A surface that combines exposed β-strand backbone with hydrophobic side chains poses a double chemical problem: a binder must cover the nonpolar groups while replacing the hydrogen bonds that the polar ones make with water. The target here, V-type ATP synthase subunit F from the TACK group, presents such a surface. All structures and binding effects described below are computed, not measured.

Target sequence: MGTSLRVSKGTIAVVGDETFVLGFRVAGAKKYFVVDVSAPEGVLKNELAQIFNSIYNDPDINLVIVHDALKSIVDKIRRALTHPLVIYVPDIKTASKMDVKEYYSSLIRRYLGISLELR

Starting minibinder, 90 residues: DDQEKESALIQLLLAFRFLVFLYKQSKSRKIKKKLLAQISAVAAGFEKIADDDDDDEIEFLEADEDASDEDIDKQFKEFLEAFKRYFSRQ

The two are predicted to dock like this:
Amino acid sequence: MGTSLRVSKGTIAVVGDETFVLGFRVAGAKKYFVVDVSAPEGVLKNELAQIFNSIYNDPDINLVIVHDALKSIVDKIRRALTHPLVIYVPDIKTASKMDVKEYYSSLIRRYLGISLELR
Amino acid sequence: DDQEKESALIQLLLAFRFLVFLYKQSKSRKIKKKLLAQISAVAAGFEKIADDDDDDEIEFLEADEDASDEDIDKQFKEFLEAFKRYFSRQ
């Protein structure tokens, strides 16, 4: 019972701070980019712009895992392309100590515009 | 080593739950198609890491251009059930 599906193949790229990247590197990710997620926005914007240019020039990358602290900047600089897919992943401190209900409640308020923006 | 791997798996699991939550809240087919691809990709990444696969290549599924709302929702339910079964203990 299939749907009309296509397979997308490629490799994973990871963007985050050293600890975030290390976890995915140990797990087998071979393409990674390290930034200081607490750096000032202007510094991050310049670094992330260069990183995403490198990612867009690599045709093998089909998924980019990004530390969720970088979302507001990355959403401004990434291209409106279907690939690579970009997902935002919380760091381990958030994952292990976050009140899951409060975390999702705050994300609902921030992501309410997804359907409006993609219209 | 094992601690870092577990950390990555937990982070992907939370991302999966968040994307599923957004999918359930969405009314837009365009947004659902995007979320479905992201959900499939996170699940593929999770399985690759959990199975300790040295290859860094993943495969994930996307809905075709003309996939109907029913096709998209059906595939979402299949991913959700498959993922739940993977983590259910009996």

In the starting model, the binder's first helix lies against target residues including Phe24, Ile92 and Tyr104. Its second helix crosses target Leu63, Leu85 and Ile87, and its strand pairs with the target's N-terminal strand. Each trial makes substitutions in the binder and is compared with the parent, the best design so far.

Trial 1 makes p.Asp1Ile + p.Glu4Leu + p.Ser7Leu, and the variant is predicted to be a weaker binder than the parent. At the binder's N-terminal end, Asp1 grazes target Val26, Glu4 rests on target Leu22 and Val26, and Ser7 meets target Ile92. Nonpolar replacements might seem suited to such partners, but the variant cannot be placed reliably on the target, and no single substitution can be blamed.

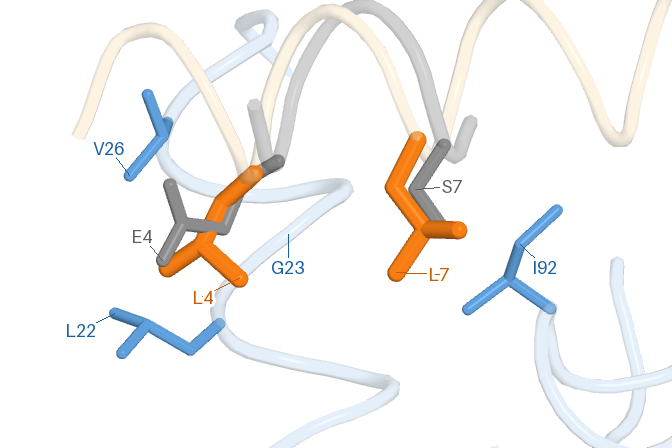
Binder p.Glu4Leu + p.Ser7Leu near target Leu22, Val26 and Ile92, with old side chains gray, new ones orange and target residues blue. In every panel, a dashed line is a polar contact in that particular model; some don't hold up in repeat predictions, and the text doesn't count them.

In trial 2, p.Leu12Ala + p.Ile31Met + p.Asp56Glu, the modelled interaction suffers. In the parent, Leu12 covers target Phe24, Asp56 lies against target Thr11 and Lys30, and Ile31 has no stable contact. The variant's binding geometry is uncertain. Shortening Leu12 plausibly uncovers the aromatic ring, although its effect is not isolated.

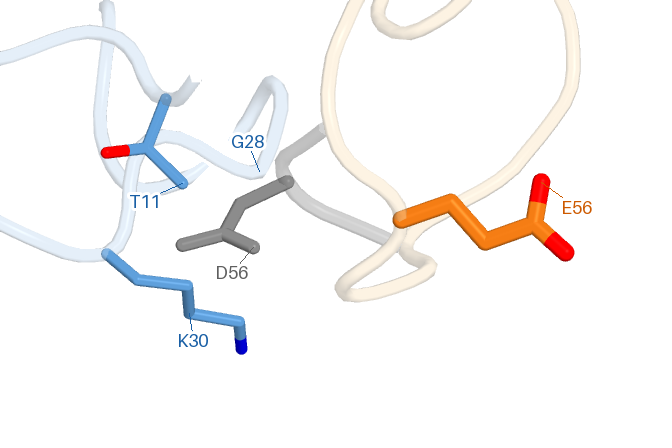
Binder p.Asp56Glu beside target Thr11, Gly28 and Lys30.

Trial 3, p.Ala63Leu, reduces predicted affinity for the target. Ala63, in the binder's strand, only brushes target Ser4 and Leu5. Leucine yields no dependable model of the complex, so a light contact need not signal room for a larger side chain.

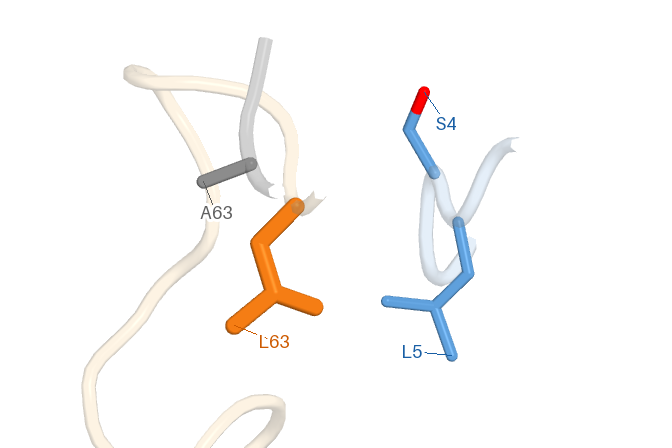
Binder p.Ala63Leu beside target Ser4 and Leu5.

Trial 4 introduces p.Asp56Asn, which is expected to bind more weakly than the parent. The binder's loop aspartate sits against target Thr11 and Lys30, whereas the variant has no well-defined placement. Asparagine keeps the size but removes the charge, suggesting that attraction to the lysine may contribute.

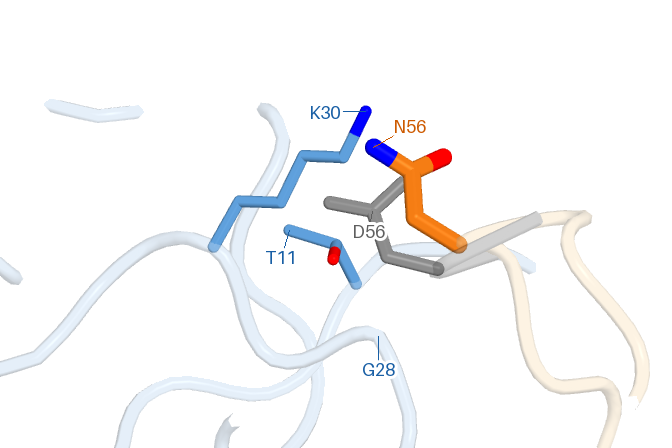
Binder p.Asp56Asn beside target Thr11, Gly28 and Lys30.

With p.Leu14Phe + p.Asp56Ile + p.Phe60His in trial 5, the computed interaction deteriorates. Binder Leu14 originally touches target Pro90 and Ala95, while binder Phe60 pairs its backbone with target Ser8 and leans on target Asn62 and Leu85. The new contacts cannot be assigned. Added bulk at 14, lost charge at 56 or a more polar ring at 60 could each be responsible.

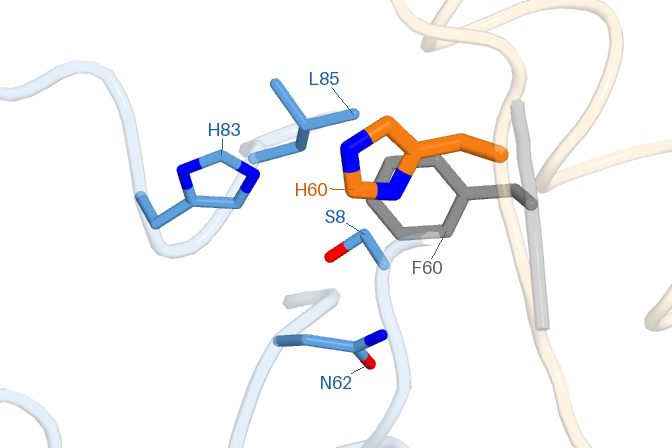
Binder p.Phe60His, overlaid on the parent's pose, near target Ser8, Asn62, His83 and Leu85.

Trial 6, p.Glu62Val, enhances predicted affinity. The binder's glutamate touches target Ser8 and hydrogen-bonds to target His83. Valine gives these up, keeps the backbone bond to target Arg6, and now rests against that residue. Its β-branched side chain favors extended backbone, which may steady the strand pairing. Meanwhile, binder Gln11 shifts its hydrogen bond from the backbone of target Pro90 to that of Ile92. Val62 is carried forward.

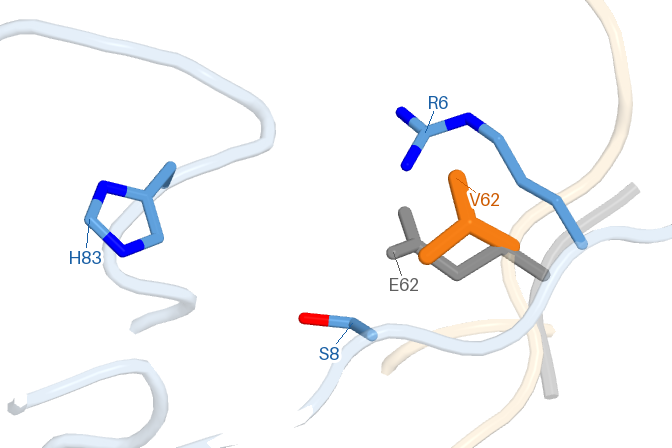
Binder p.Glu62Val beside target Arg6, Ser8 and His83.

Trial 7 makes p.Leu19Tyr, and the variant is predicted to be by far the stronger binder. Leu19, on the binder's first helix, has no persistent target contact, but tyrosine reaches the backbone of target Tyr88 and forms a hydrogen bond. A hydroxyl on a long, rigid ring probably supplies an anchor that leucine cannot. This variant becomes the parent.

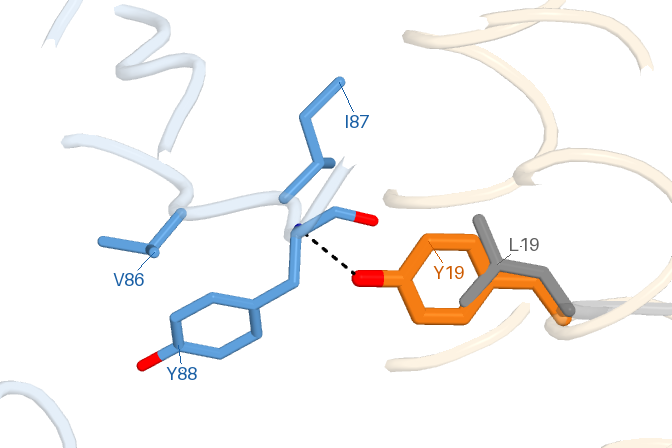
Binder p.Leu19Tyr near target Val86, Ile87 and Tyr88, with the old binder overlaid on the new pose.

In trial 8, p.Phe18Trp + p.Lys24Glu + p.Leu61Ile, the modelled interaction is essentially unaffected. Neither aromatic residue at binder position 18 holds a steady contact here. Binder Glu24 settles against target Tyr111, which lysine only grazes, and binder residue 61 trades target Val7 for Leu5. These changes may be minor or may cancel, and the parent is retained.

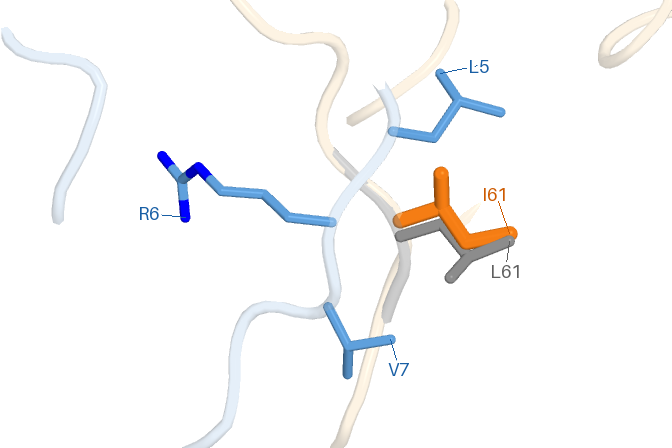
Binder p.Leu61Ile beside target Leu5, Arg6 and Val7.

Trial 9, p.Ala15Phe + p.Ala41Glu + p.Gln75His, sharply reduces predicted affinity. The original binder residues contact target Val89, Leu63 and Leu5, respectively, and the variant finds no reliable docking position. A phenyl ring may not fit where a methyl group does, and a carboxylate is costly to bury against leucine, but the three effects cannot be separated.

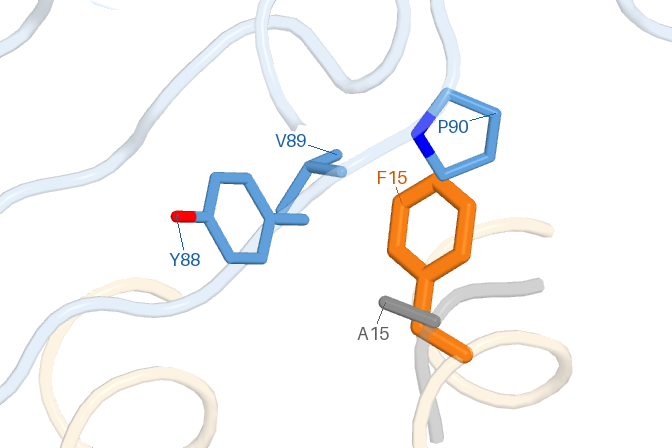
Binder p.Ala15Phe, overlaid on the parent's pose, near target Tyr88, Val89 and Pro90.

Trial 10 introduces p.Asp55Val, expected to be a much weaker binder than the parent. This binder loop aspartate makes only glancing contact with target Gly28, yet with valine the complex is no longer modelled with confidence. The contacts do not explain so large a loss; altered loop conformation is one possibility.

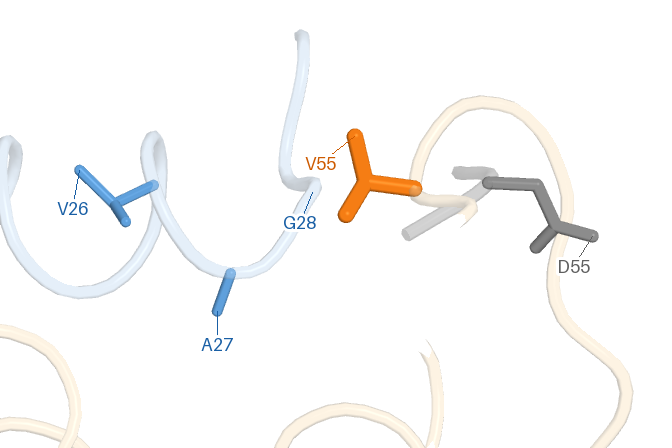
Binder p.Asp55Val, overlaid on the parent's pose, near target Val26, Ala27 and Gly28.

With p.Gln38Ile in trial 11, the computed interaction suffers greatly. On the binder's second helix, both side chains contact target Leu85 and Ile87, but only glutamine hydrogen-bonds to the backbone of Val86 between them. Isoleucine probably leaves that polar group covered and unpartnered. Binder Val42 and Phe60 also lose contact with target Ile87 and Leu63, respectively.

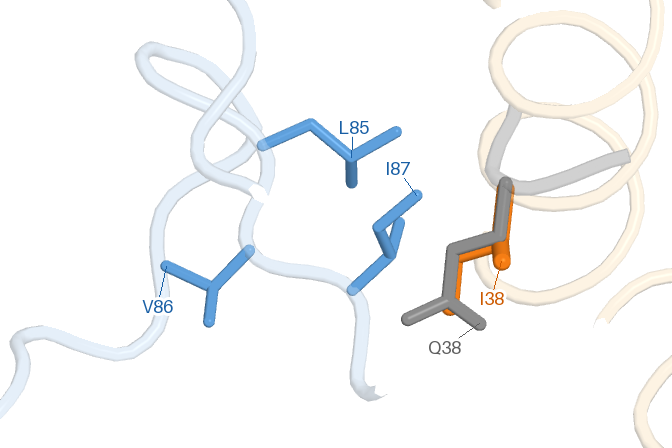
Binder p.Gln38Ile beside target Leu85, Val86 and Ile87.

Trial 12, p.Glu4Gln, is about neutral with respect to predicted affinity. The binder's glutamine keeps contact with target Leu22 and Val26 while losing Gly23, so the charge seems dispensable. Contacts gained elsewhere, including a salt bridge from binder Glu59 to target Lys9, bring no clear advantage, and the substitution is not kept.

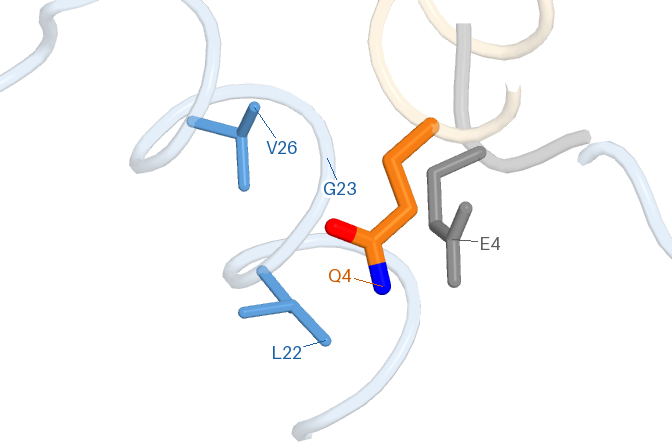
Binder p.Glu4Gln beside target Leu22, Gly23 and Val26.

Trial 13 makes p.Ile58Val, and the variant is predicted to be the weaker binder. Valine preserves the binder strand's backbone pairing with target Gly10 and still touches target Ile12 and Leu63, but a backbone hydrogen bond to target Asn62 disappears. Being one carbon smaller, it may also fill this hydrophobic site less completely.

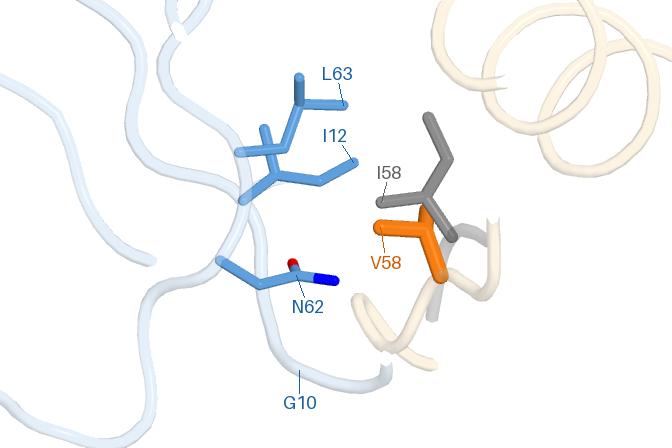
Binder p.Ile58Val among target Gly10, Ile12, Asn62 and Leu63.

In trial 14, p.Ser7Met + p.Lys34Val + p.Asp54Ser, the modelled interaction benefits. Binder Met7 lies against target Ile92, which serine scarcely reaches in the parent. Binder Val34 keeps contact with target Leu81 while removing a positive charge near target Arg78, and binder Ser54 remains peripheral. Elsewhere, binder Lys48 gains a hydrogen bond to the backbone of target Ala27. Better nonpolar coverage and reduced repulsion are both plausible causes, though neither is isolated. All three substitutions are carried forward.

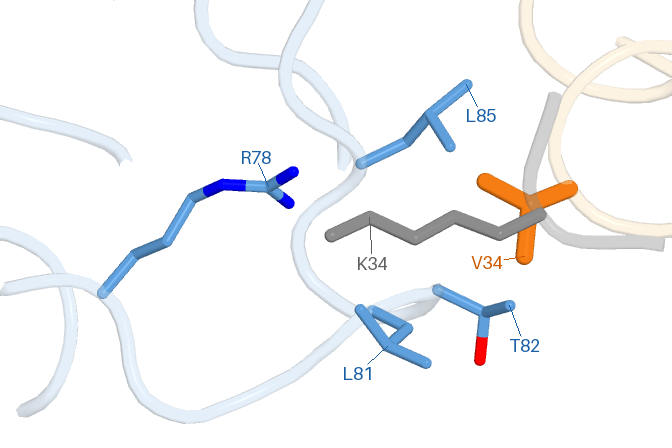
Binder p.Lys34Val near target Arg78, Leu81, Thr82 and Leu85.

Trial 15, p.Ala41Val + p.Asp56Asn + p.Glu59Pro, greatly reduces predicted affinity. In the parent, Ala41 meets target Leu63, Asp56 meets target Lys30, and Glu59 touches target Val7 and forms a salt bridge with Lys9. No trustworthy complex emerges for the variant. Asn56 is already unfavorable alone in trial 4, and crowding at 41 or proline in the strand could add to the cost.

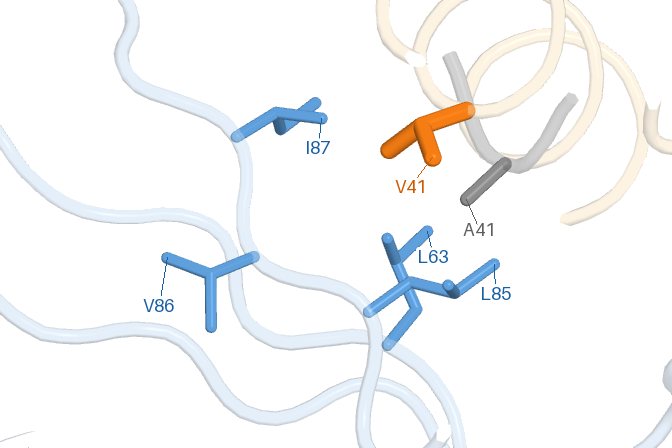
Binder p.Ala41Val near target Leu63, Leu85 and Ile87.

Trial 16 introduces p.Gln11Ala, expected to bind far more weakly than the parent. Binder Gln11 spans target Pro90, Asp91 and Ile92 and hydrogen-bonds to the Ile92 backbone. Alanine retains only a packing contact with Ile92, and binder Leu14 loses touch with target Tyr104. Glutamine's reach and amide group appear to fasten the first helix to this region.

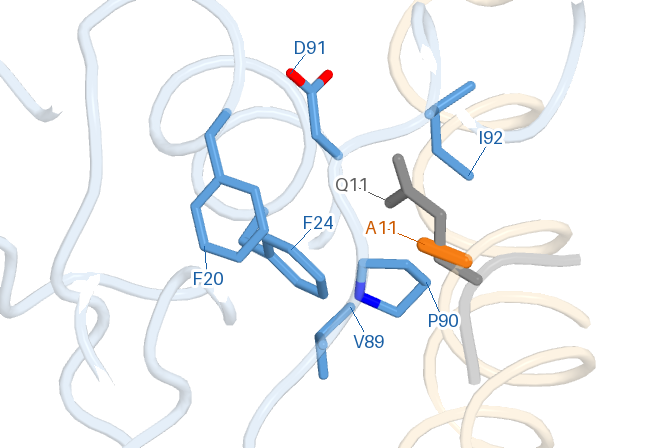
Binder p.Gln11Ala near target Phe20, Phe24, Pro90, Asp91 and Ile92.

With p.Glu59Pro alone in trial 17, the computed interaction suffers severely. The binder's glutamate contacts target Val7 and pairs with the charge of Lys9, while the proline variant cannot be positioned with confidence. Proline removes the charge and constrains the backbone between two residues that pair with the target strand. This substitution could therefore account for much of the loss in trial 15.

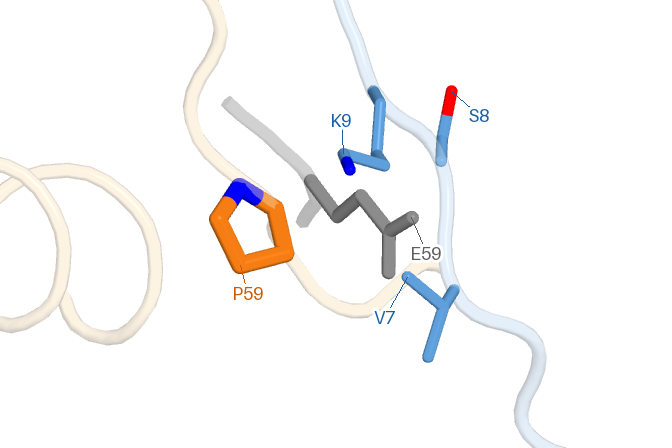
Binder p.Glu59Pro beside target Val7, Ser8 and Lys9.

Trial 18 repeats p.Gln38Ile in the current parent, where it strongly reduces predicted affinity. As in trial 11, contact with target Leu85 and Ile87 survives, but the hydrogen bond to target Val86 does not. The secondary losses differ, now involving binder Lys48 and Ile49, which points to the missing bond as the common cause.

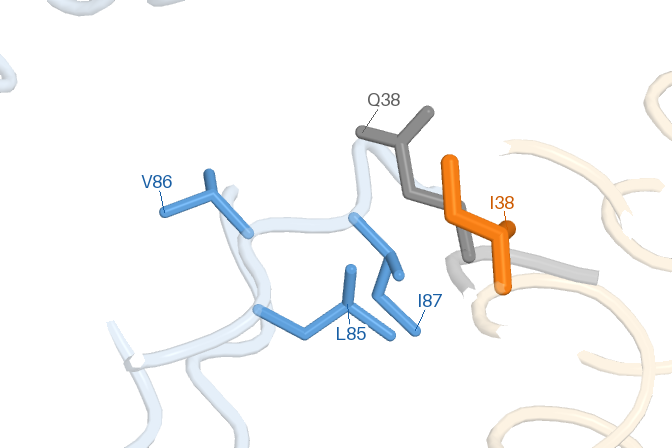
Binder p.Gln38Ile against target Leu85, Val86 and Ile87.

Trial 19 makes p.Asp64Leu, and the variant is predicted to be much the weaker binder. Just beyond the binder's strand, Asp64 pairs its backbone with target Ser4 and forms a salt bridge with target Arg6. The variant's placement is unresolved. Leucine cannot make the ion pair, which probably helps secure this end of the strand.

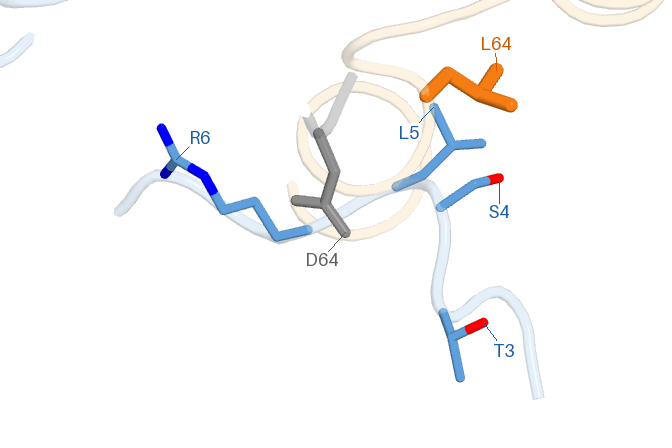
Binder p.Asp64Leu, overlaid on the parent's pose, near target Ser4, Leu5 and Arg6.

The best design overall comes from trial 14. It carries p.Ser7Met + p.Leu19Tyr + p.Lys34Val + p.Asp54Ser + p.Glu62Val, has a confidently modelled interface, and is predicted to bind far better than the starting design.

Final sequence: DDQEKEMALIQLLLAFRFYVFLYKQSKSRKIKKVLLAQISAVAAGFEKIADDDSDDEIEFLVADEDASDEDIDKQFKEFLEAFKRYFSRQ

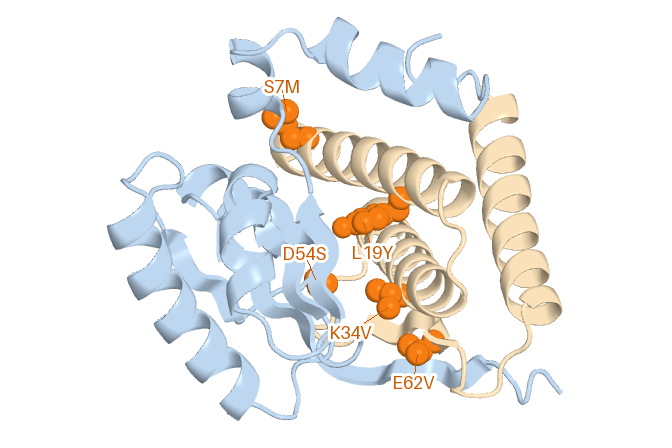
The final complex, with the target pale blue, the binder pale orange and side chains that differ from the start as orange spheres.

For this target, the predictions favor a binder strand and adjoining loop whose positions 58, 60, 62 and 64 pair with the backbone of target Gly10, Ser8, Arg6 and Ser4. Isoleucine suits 58, valine suits 62, and the best design keeps phenylalanine at 60, with acidic residues at 59 and 64 facing target Lys9 and Arg6.

On the binder's helices, they favor side chains that hydrogen-bond to target backbone: Gln11 to Ile92, Tyr19 to Tyr88 and Gln38 to Val86. On the less certain evidence of combined substitutions, they also favor nonpolar residues at binder positions 7, 12 and 34 and small ones at 15 and 41. They argue against proline within the strand, leucine at 63, removing the loop aspartates at 55 and 56, and exchanging the anchoring glutamines for nonpolar residues, even where the neighboring target side chains are hydrophobic.